# Side-chain preferences of a minibinder against a Streptomyces phosphotransferase family protein

The target was an aminoglycoside phosphotransferase family protein from Streptomyces. Its binding site consisted mainly of two helical stretches, bordered by a loop near the N-terminus.

Target sequence: MTVRGEGDGGGGGVFEAATGDGPPLPPADAEQRSREVRTALDGLLQIRRLTLGRGGDPKAVPADWERRQPVRAVALALESGGITPSSVDAAGARASTGYRVRAGERPGTAVVEWLGPPGSGAAREEAETLGACVPVLARLGWDALLYKGPRGRRFLEVEPTEPTGPA

Starting sequence of the 77-residue minibinder: SFNLNAEQLEEALEQVKKIDPAFAMAFIAEQVEIVAEAPGSPDVERVKEALKEALRYQAENFPDFREEVEELLKMLG

Predicted structure:
Amino acid sequence: MTVRGEGDGGGGGVFEAATGDGPPLPPADAEQRSREVRTALDGLLQIRRLTLGRGGDPKAVPADWERRQPVRAVALALESGGITPSSVDAAGARASTGYRVRAGERPGTAVVEWLGPPGSGAAREEAETLGACVPVLARLGWDALLYKGPRGRRFLEVEPTEPTGPA
Amino acid sequence: SFNLNAEQLEEALEQVKKIDPAFAMAFIAEQVEIVAEAPGSPDVERVKEALKEALRYQAENFPDFREEVEELLKMLG
Repeated sequence: MTVRGEGDGGGGGVFEAATGDGPPLPPADAEQRSREVRTALDGLLQIRRLTLGRGGDPKAVPADWERRQPVRAVALALESGGITPSSVDAAGARASTGYRVRAGERPGTAVVEWLGPPGSGAAREEAETLGACVPVLARLGWDALLYKGPRGRRFLEVEPTEPTGPA
Repeated sequence: SFNLNAEQLEEALEQVKKIDPAFAMAFIAEQVEIVAEAPGSPDVERVKEALKEALRYQAENFPDFREEVEELLKMLG
């Protein structure tokens, strides 16, 4: 029985957004991953162009269908901007420092955290790194606001940008 | 709102294969919901066939979506 922590499972050539809860990316795969992320972003933007009609800015707001998968959409936006995802090992323990995206409380929203292994210093760098995520998300139509949770850890609440004019 | 013709939909369906299977399912589900309510026409029938083919691809390649695919195929008839 093969453990599915490596990403070598049955869907060859299939891209999946890295939410921060997946396995670590081997360093040897970094260039291929970068190409796959760029291809996925280009595909997303092409679909936005087709569904917006002539004259719309595909980067201004997420499409309605993307709002059904906000965690994956926000994760793709972050990785396409060069922000590294966190990871977990086969036992589920945090294995690397980076972003982690989870569903927000409202439909179409997400939460971005900065997580790393114990002792990694993720908590000390989170304000700066989450702050750097904000313009990356805004470029693709996701508004992010920084919050501080009950245990003192910061996170972003992310929602789709409102269209120009009344929504 | 449905503003894609069959050729544009077919192009978009090829692009969703490049992004993420959950994105593909979300896009397909939206299009199924729209076209299930559309008045019959040759273009609608072509769109339905393209969506059925895309749904079968998803179920064949991503077993976790098989139940959702079956539900969406029922909506298309």

On the target, one helical stretch presented Q46, I47, L50 and T51, the other presented W65, R68, R72 and A73, and the loop contributed V14 to A17. The binder faced this surface chiefly with its first two helices and the loop between them. Nothing was assayed, and all structures and effects on binding described here were predicted by a model. Each step made one or two substitutions in the best design so far, termed the parent, and was judged against it.

## The first helix and the start of the second

In the first step, variant A12N behaved in the prediction as a compromised binder. A12, in the binder's first helix, had only grazed target I47 and L50, and with asparagine the complex could not be placed reliably. A larger, polar side chain may have been hard to accommodate beside these hydrophobic residues. The starting design remained the parent.

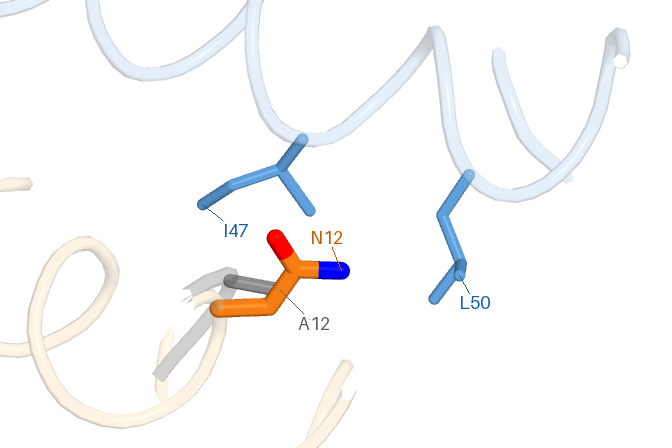
A12N beside target I47 and L50, with the old side chain in gray, the new one in orange and target residues in blue. Here and below, any dashes link polar atoms that lie close in one sampled model; the discussion ignores those that don't recur across predictions.

The predicted affinity of the E11K variant, set against the parent, came out about even. Binder E11, in the same helix, had hydrogen-bonded to target Q46 and rested against L50, whereas lysine scarcely reached either. Binder N3 also lost its hydrogen bond to the backbone of target T51. These polar contacts apparently contributed little, perhaps because water competes for them. The substitution was not kept.

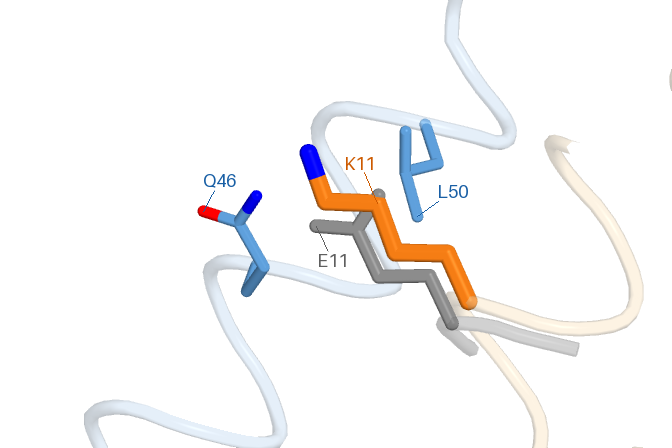
E11K with target Q46 and L50.

With F23W, the modelled association with the target seemed to deteriorate. F23, in the binder's second helix, had nestled among target L44, W65, Q69, R72 and A73. The variant gave no dependable binding geometry, which suggested that this pocket could not readily take the larger indole ring. Phenylalanine stayed.

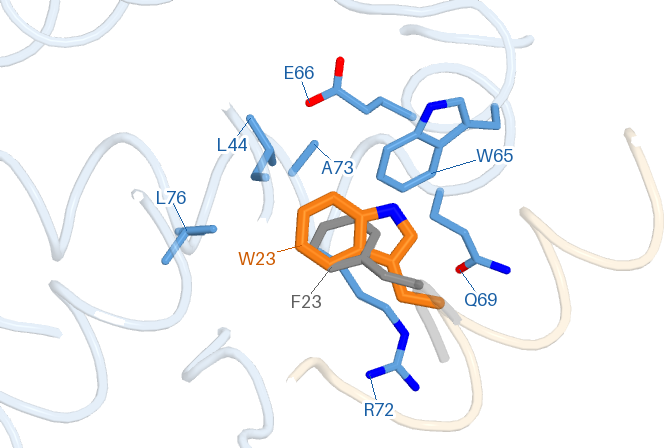
F23W among target L44, W65, Q69, R72 and A73.

When introduced into the binder, Q15G had essentially no effect on predicted binding. Q15, in the first helix, had lain against target Q46 and I47, which glycine only brushed. The neighbouring contacts rearranged: binder N3 and E11 lost theirs, while A12 met target L50, and binder K18 touched target G43 and hydrogen-bonded to Q46. Gains may have offset losses, and the parent was unchanged.

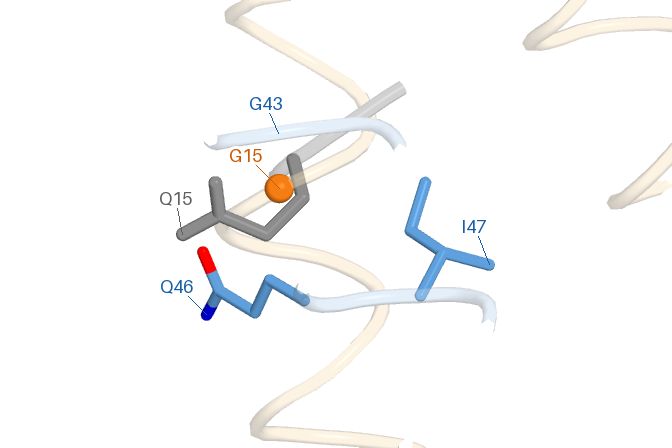
Q15G with target G43, Q46 and I47.

## The binder loops facing the target's N-terminal region

Given D20M and F23S together, the model expected greatly diminished binding. D20, in the loop between the binder's first two helices, had formed a salt bridge with target R72 and a hydrogen bond to the backbone of A17. Methionine could reproduce neither, and serine would leave most of the F23 pocket empty. No reliable complex emerged, and the loss could not be assigned to either substitution alone. Both were discarded.

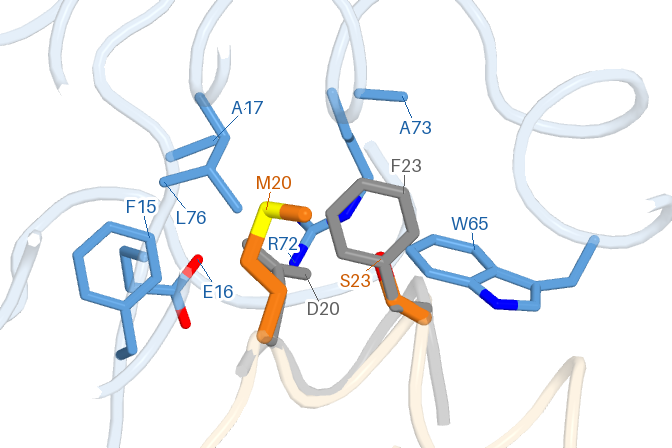
D20M and F23S with target A17, W65, R72 and nearby residues.

The pair D20E and A29W probably made no difference to binding, according to the model. Glutamate kept the salt bridge with target R72 and exchanged the hydrogen bond to A17 for packing against F15 and E16. In the binder's second helix, W29 leaned on target R68, which alanine had hardly reached. The result was consistent with a negative charge being the useful feature at position 20, although the two effects might have cancelled. Neither substitution was carried forward.

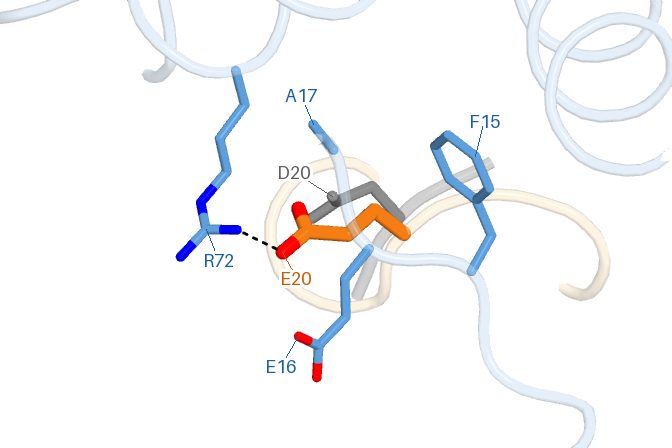
D20E with target F15, E16, A17 and R72.

Variant F62I behaved as a much improved binder in the prediction and became the parent. Both side chains at this binder loop position lay against target V14. Elsewhere, binder Q15 gained contact with target G43, while binder N3, V16 and A26 lost their contacts with target T51, I47 and R68, respectively. A compact aliphatic residue may have sat more comfortably beside the valine, but the contacts did not explain so large a gain.

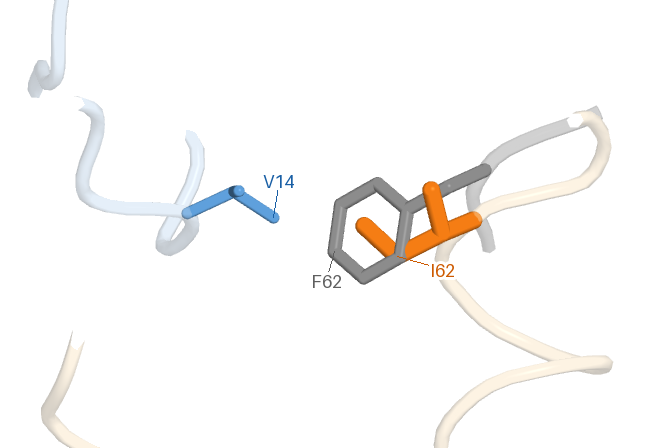
F62I beside target V14.

## The surface formed by the target helices

The computed affinity of the F23R variant came out far behind that of the new parent, and the variant was dropped. The phenylalanine had been surrounded by target L44, W65 and their neighbours, whereas arginine yielded no trustworthy arrangement of the two chains. Burying a long, positively charged side chain there, close to target R72, was presumably costly.

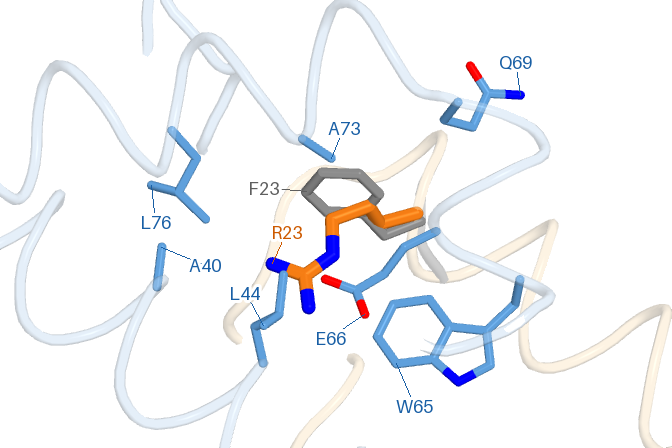
F23R, laid onto the earlier design's pose, among target A40, L44, W65, E66, Q69, A73 and L76.

With A12I, the predicted association seemed to deteriorate sharply. Isoleucine packed against target I47 and L50, where alanine had made only glancing contact, and binder V16 regained its contact with I47. However, binder Q15 parted from target G43, and binder F27 from target T51. Since both a polar and a hydrophobic replacement had fared worse, size was the likelier problem: extra bulk may have shifted the first helix on the target. Alanine was retained.

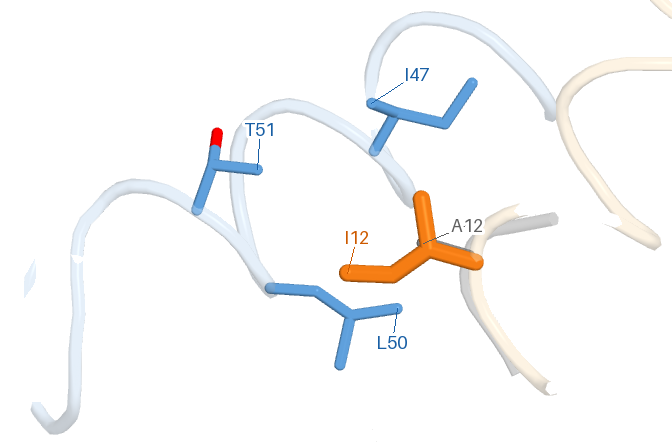
A12I with target I47, L50 and T51.

Introduced together, D20W and F27Y severely impaired modelled binding and were rejected. In the parent, binder D20 paired with target R72, while F27, in the binder's second helix, covered target I47, T51 and W65. The variant could not be positioned with confidence. Tryptophan replaced a charge with bulk, and tyrosine brought a hydroxyl to a largely nonpolar patch, so either or both could have been responsible.

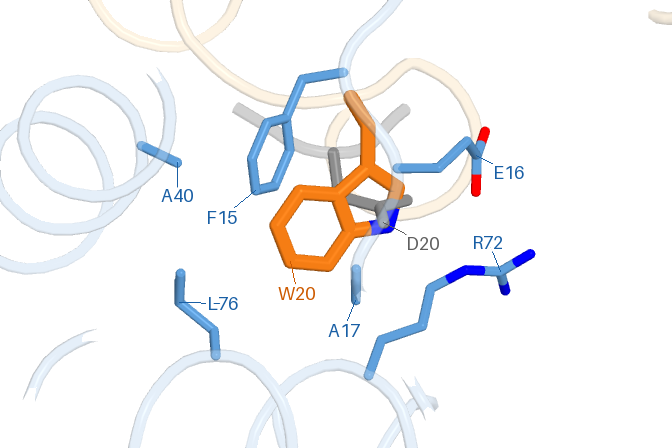
D20W with target F15, E16, A17, A40, R72 and L76.

Given Q8I, the model expected essentially unaltered binding. Binder Q8, in the first helix, had skimmed target L50, and isoleucine settled more closely against it. Extra hydrophobic contact at this edge of the site evidently offered little, and glutamine was kept.

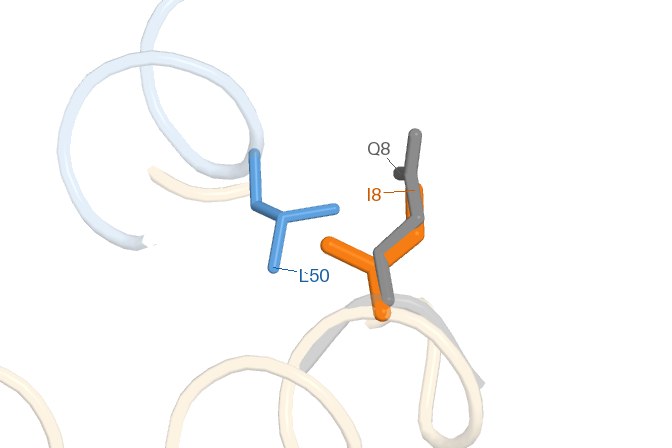
Q8I beside target L50.

F23L probably improved binding, by a large predicted margin, and was carried into the new parent. Leucine preserved the contacts with target W65, Q69, R72 and A73, gave up L44 and added E66. Binder D20 now also packed against target A17. Two interactions seen in the starting design reappeared: binder I19 against target W65, and the salt bridge from binder E33 to target R68. Alongside the tryptophan and arginine results, this suggested a pocket suited to a moderately sized hydrophobic residue, which may have let the surrounding positions seat more closely.

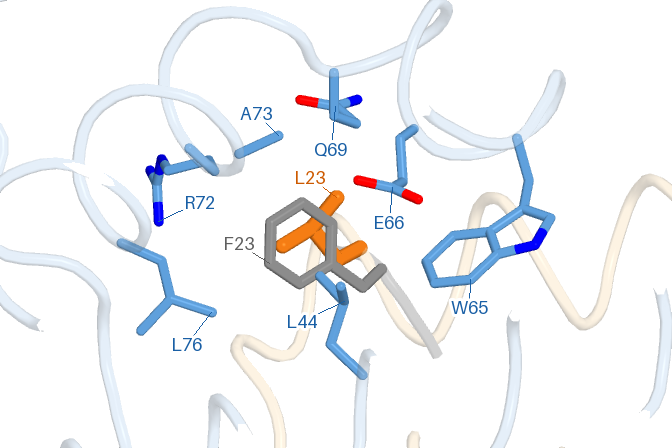
F23L among target L44, W65, E66, Q69, R72 and A73.

Variant F27I behaved in the model as a severely compromised binder and was set aside. Isoleucine still met target I47 and W65 but no longer reached T51. Binder Q8 also lost contact with target L50, as did binder I19 with target W65. The shorter, β-branched side chain probably could not replace the broad face of the ring. An exchange of aromatic for aliphatic thus had opposite outcomes at positions one helical turn apart.

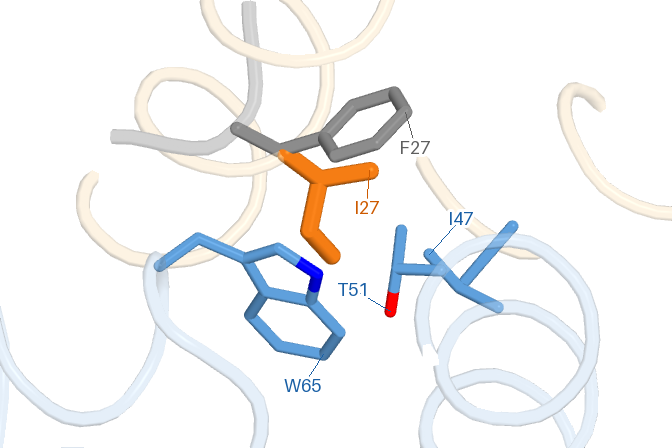
F27I with target I47, T51 and W65.

## The margins of the interface

The predicted affinity of the variant carrying F2L and V16A came out ahead, and it became the parent. Position 2, in the binder's N-terminal loop, made no persistent target contact with either side chain. In the first helix, V16 had packed against target I47, which alanine touched only lightly. The contacts offered no clear reason for the gain, and neither substitution was tested alone.

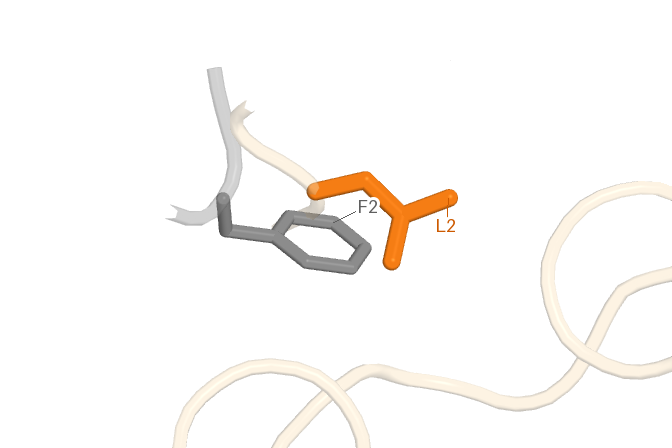
F2L, with no target residue close enough to be drawn.

With A29S and I62F, the modelled association seemed to hold. Neither binder position had a stable target contact in the parent. In the variant, S29 hydrogen-bonded to target R68, the restored F62 lay against target V14, and binder A26 regained contact with R68. Reversing the previously favorable F62I therefore had little net cost, perhaps because serine compensated or because position 62 mattered less in this background. The parent kept A29 and I62.

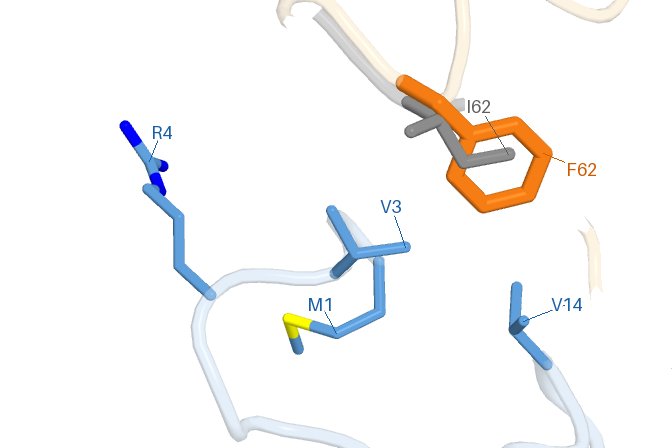
I62F with target M1, V3, R4 and V14.

When introduced into the binder, D64Q had no appreciable effect on predicted binding. This residue, in the binder's fourth helix and distinct from target D64, formed no lasting target contact as either aspartate or glutamine. Its charge presumably mattered little at that distance, and the substitution was not adopted.

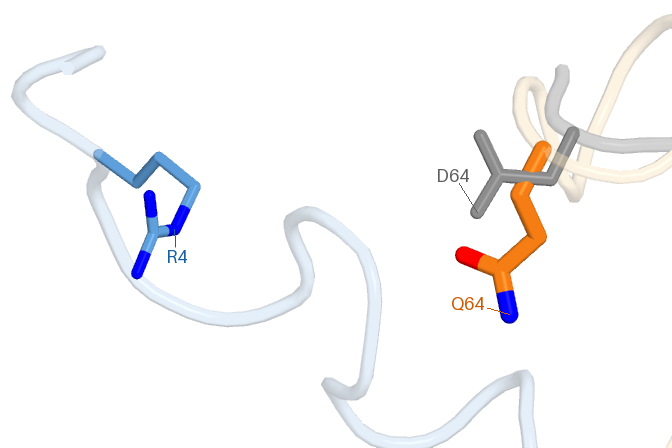
Binder D64Q with target R4.

## What the predictions favored

The best design overall carried F2L, V16A, F23L and F62I. It ranked far above the starting design in predicted binding, and its interface was modelled with confidence.

Its sequence was: SLNLNAEQLEEALEQAKKIDPALAMAFIAEQVEIVAEAPGSPDVERVKEALKEALRYQAENIPDFREEVEELLKMLG

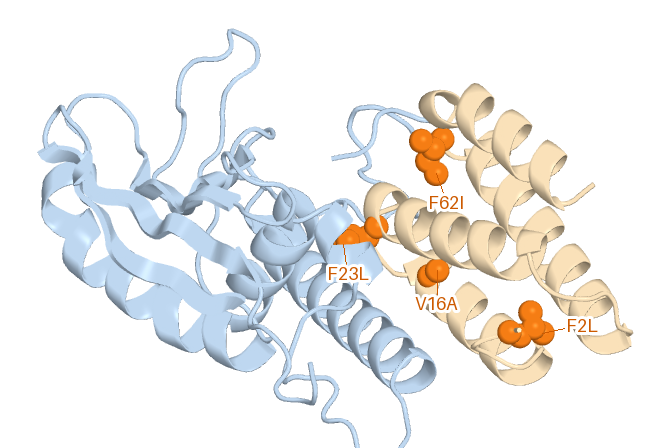
The whole final complex, with the target in pale blue, the binder in pale orange and the side chains that differ from the start as orange spheres.

The predictions favored a hydrophobic core around target W65 and I47, with each side chain matched in size to its place. Binder position 23 did best with leucine, less well with phenylalanine, and poorly with tryptophan or arginine. Position 27 favored phenylalanine over isoleucine, and position 12 favored alanine over both larger residues tried. Binder I19 adjoined this core and E33 paired with target R68, although neither was varied. An acidic residue at binder position 20, facing target R72, was present in every well-ranked design, but it was only ever replaced alongside another substitution.

Away from the core, isoleucine was favored at binder position 62 in at least one background, and L2 with A16 was favored as a pair. Binder positions 8, 11, 15 and 64 tolerated the substitutions tried, as did position 29 within paired changes. The predictions argued against adding bulk at position 12, placing a charge or an oversized ring at 23, or removing the ring at 27, and more tentatively against giving up the negative charge at 20.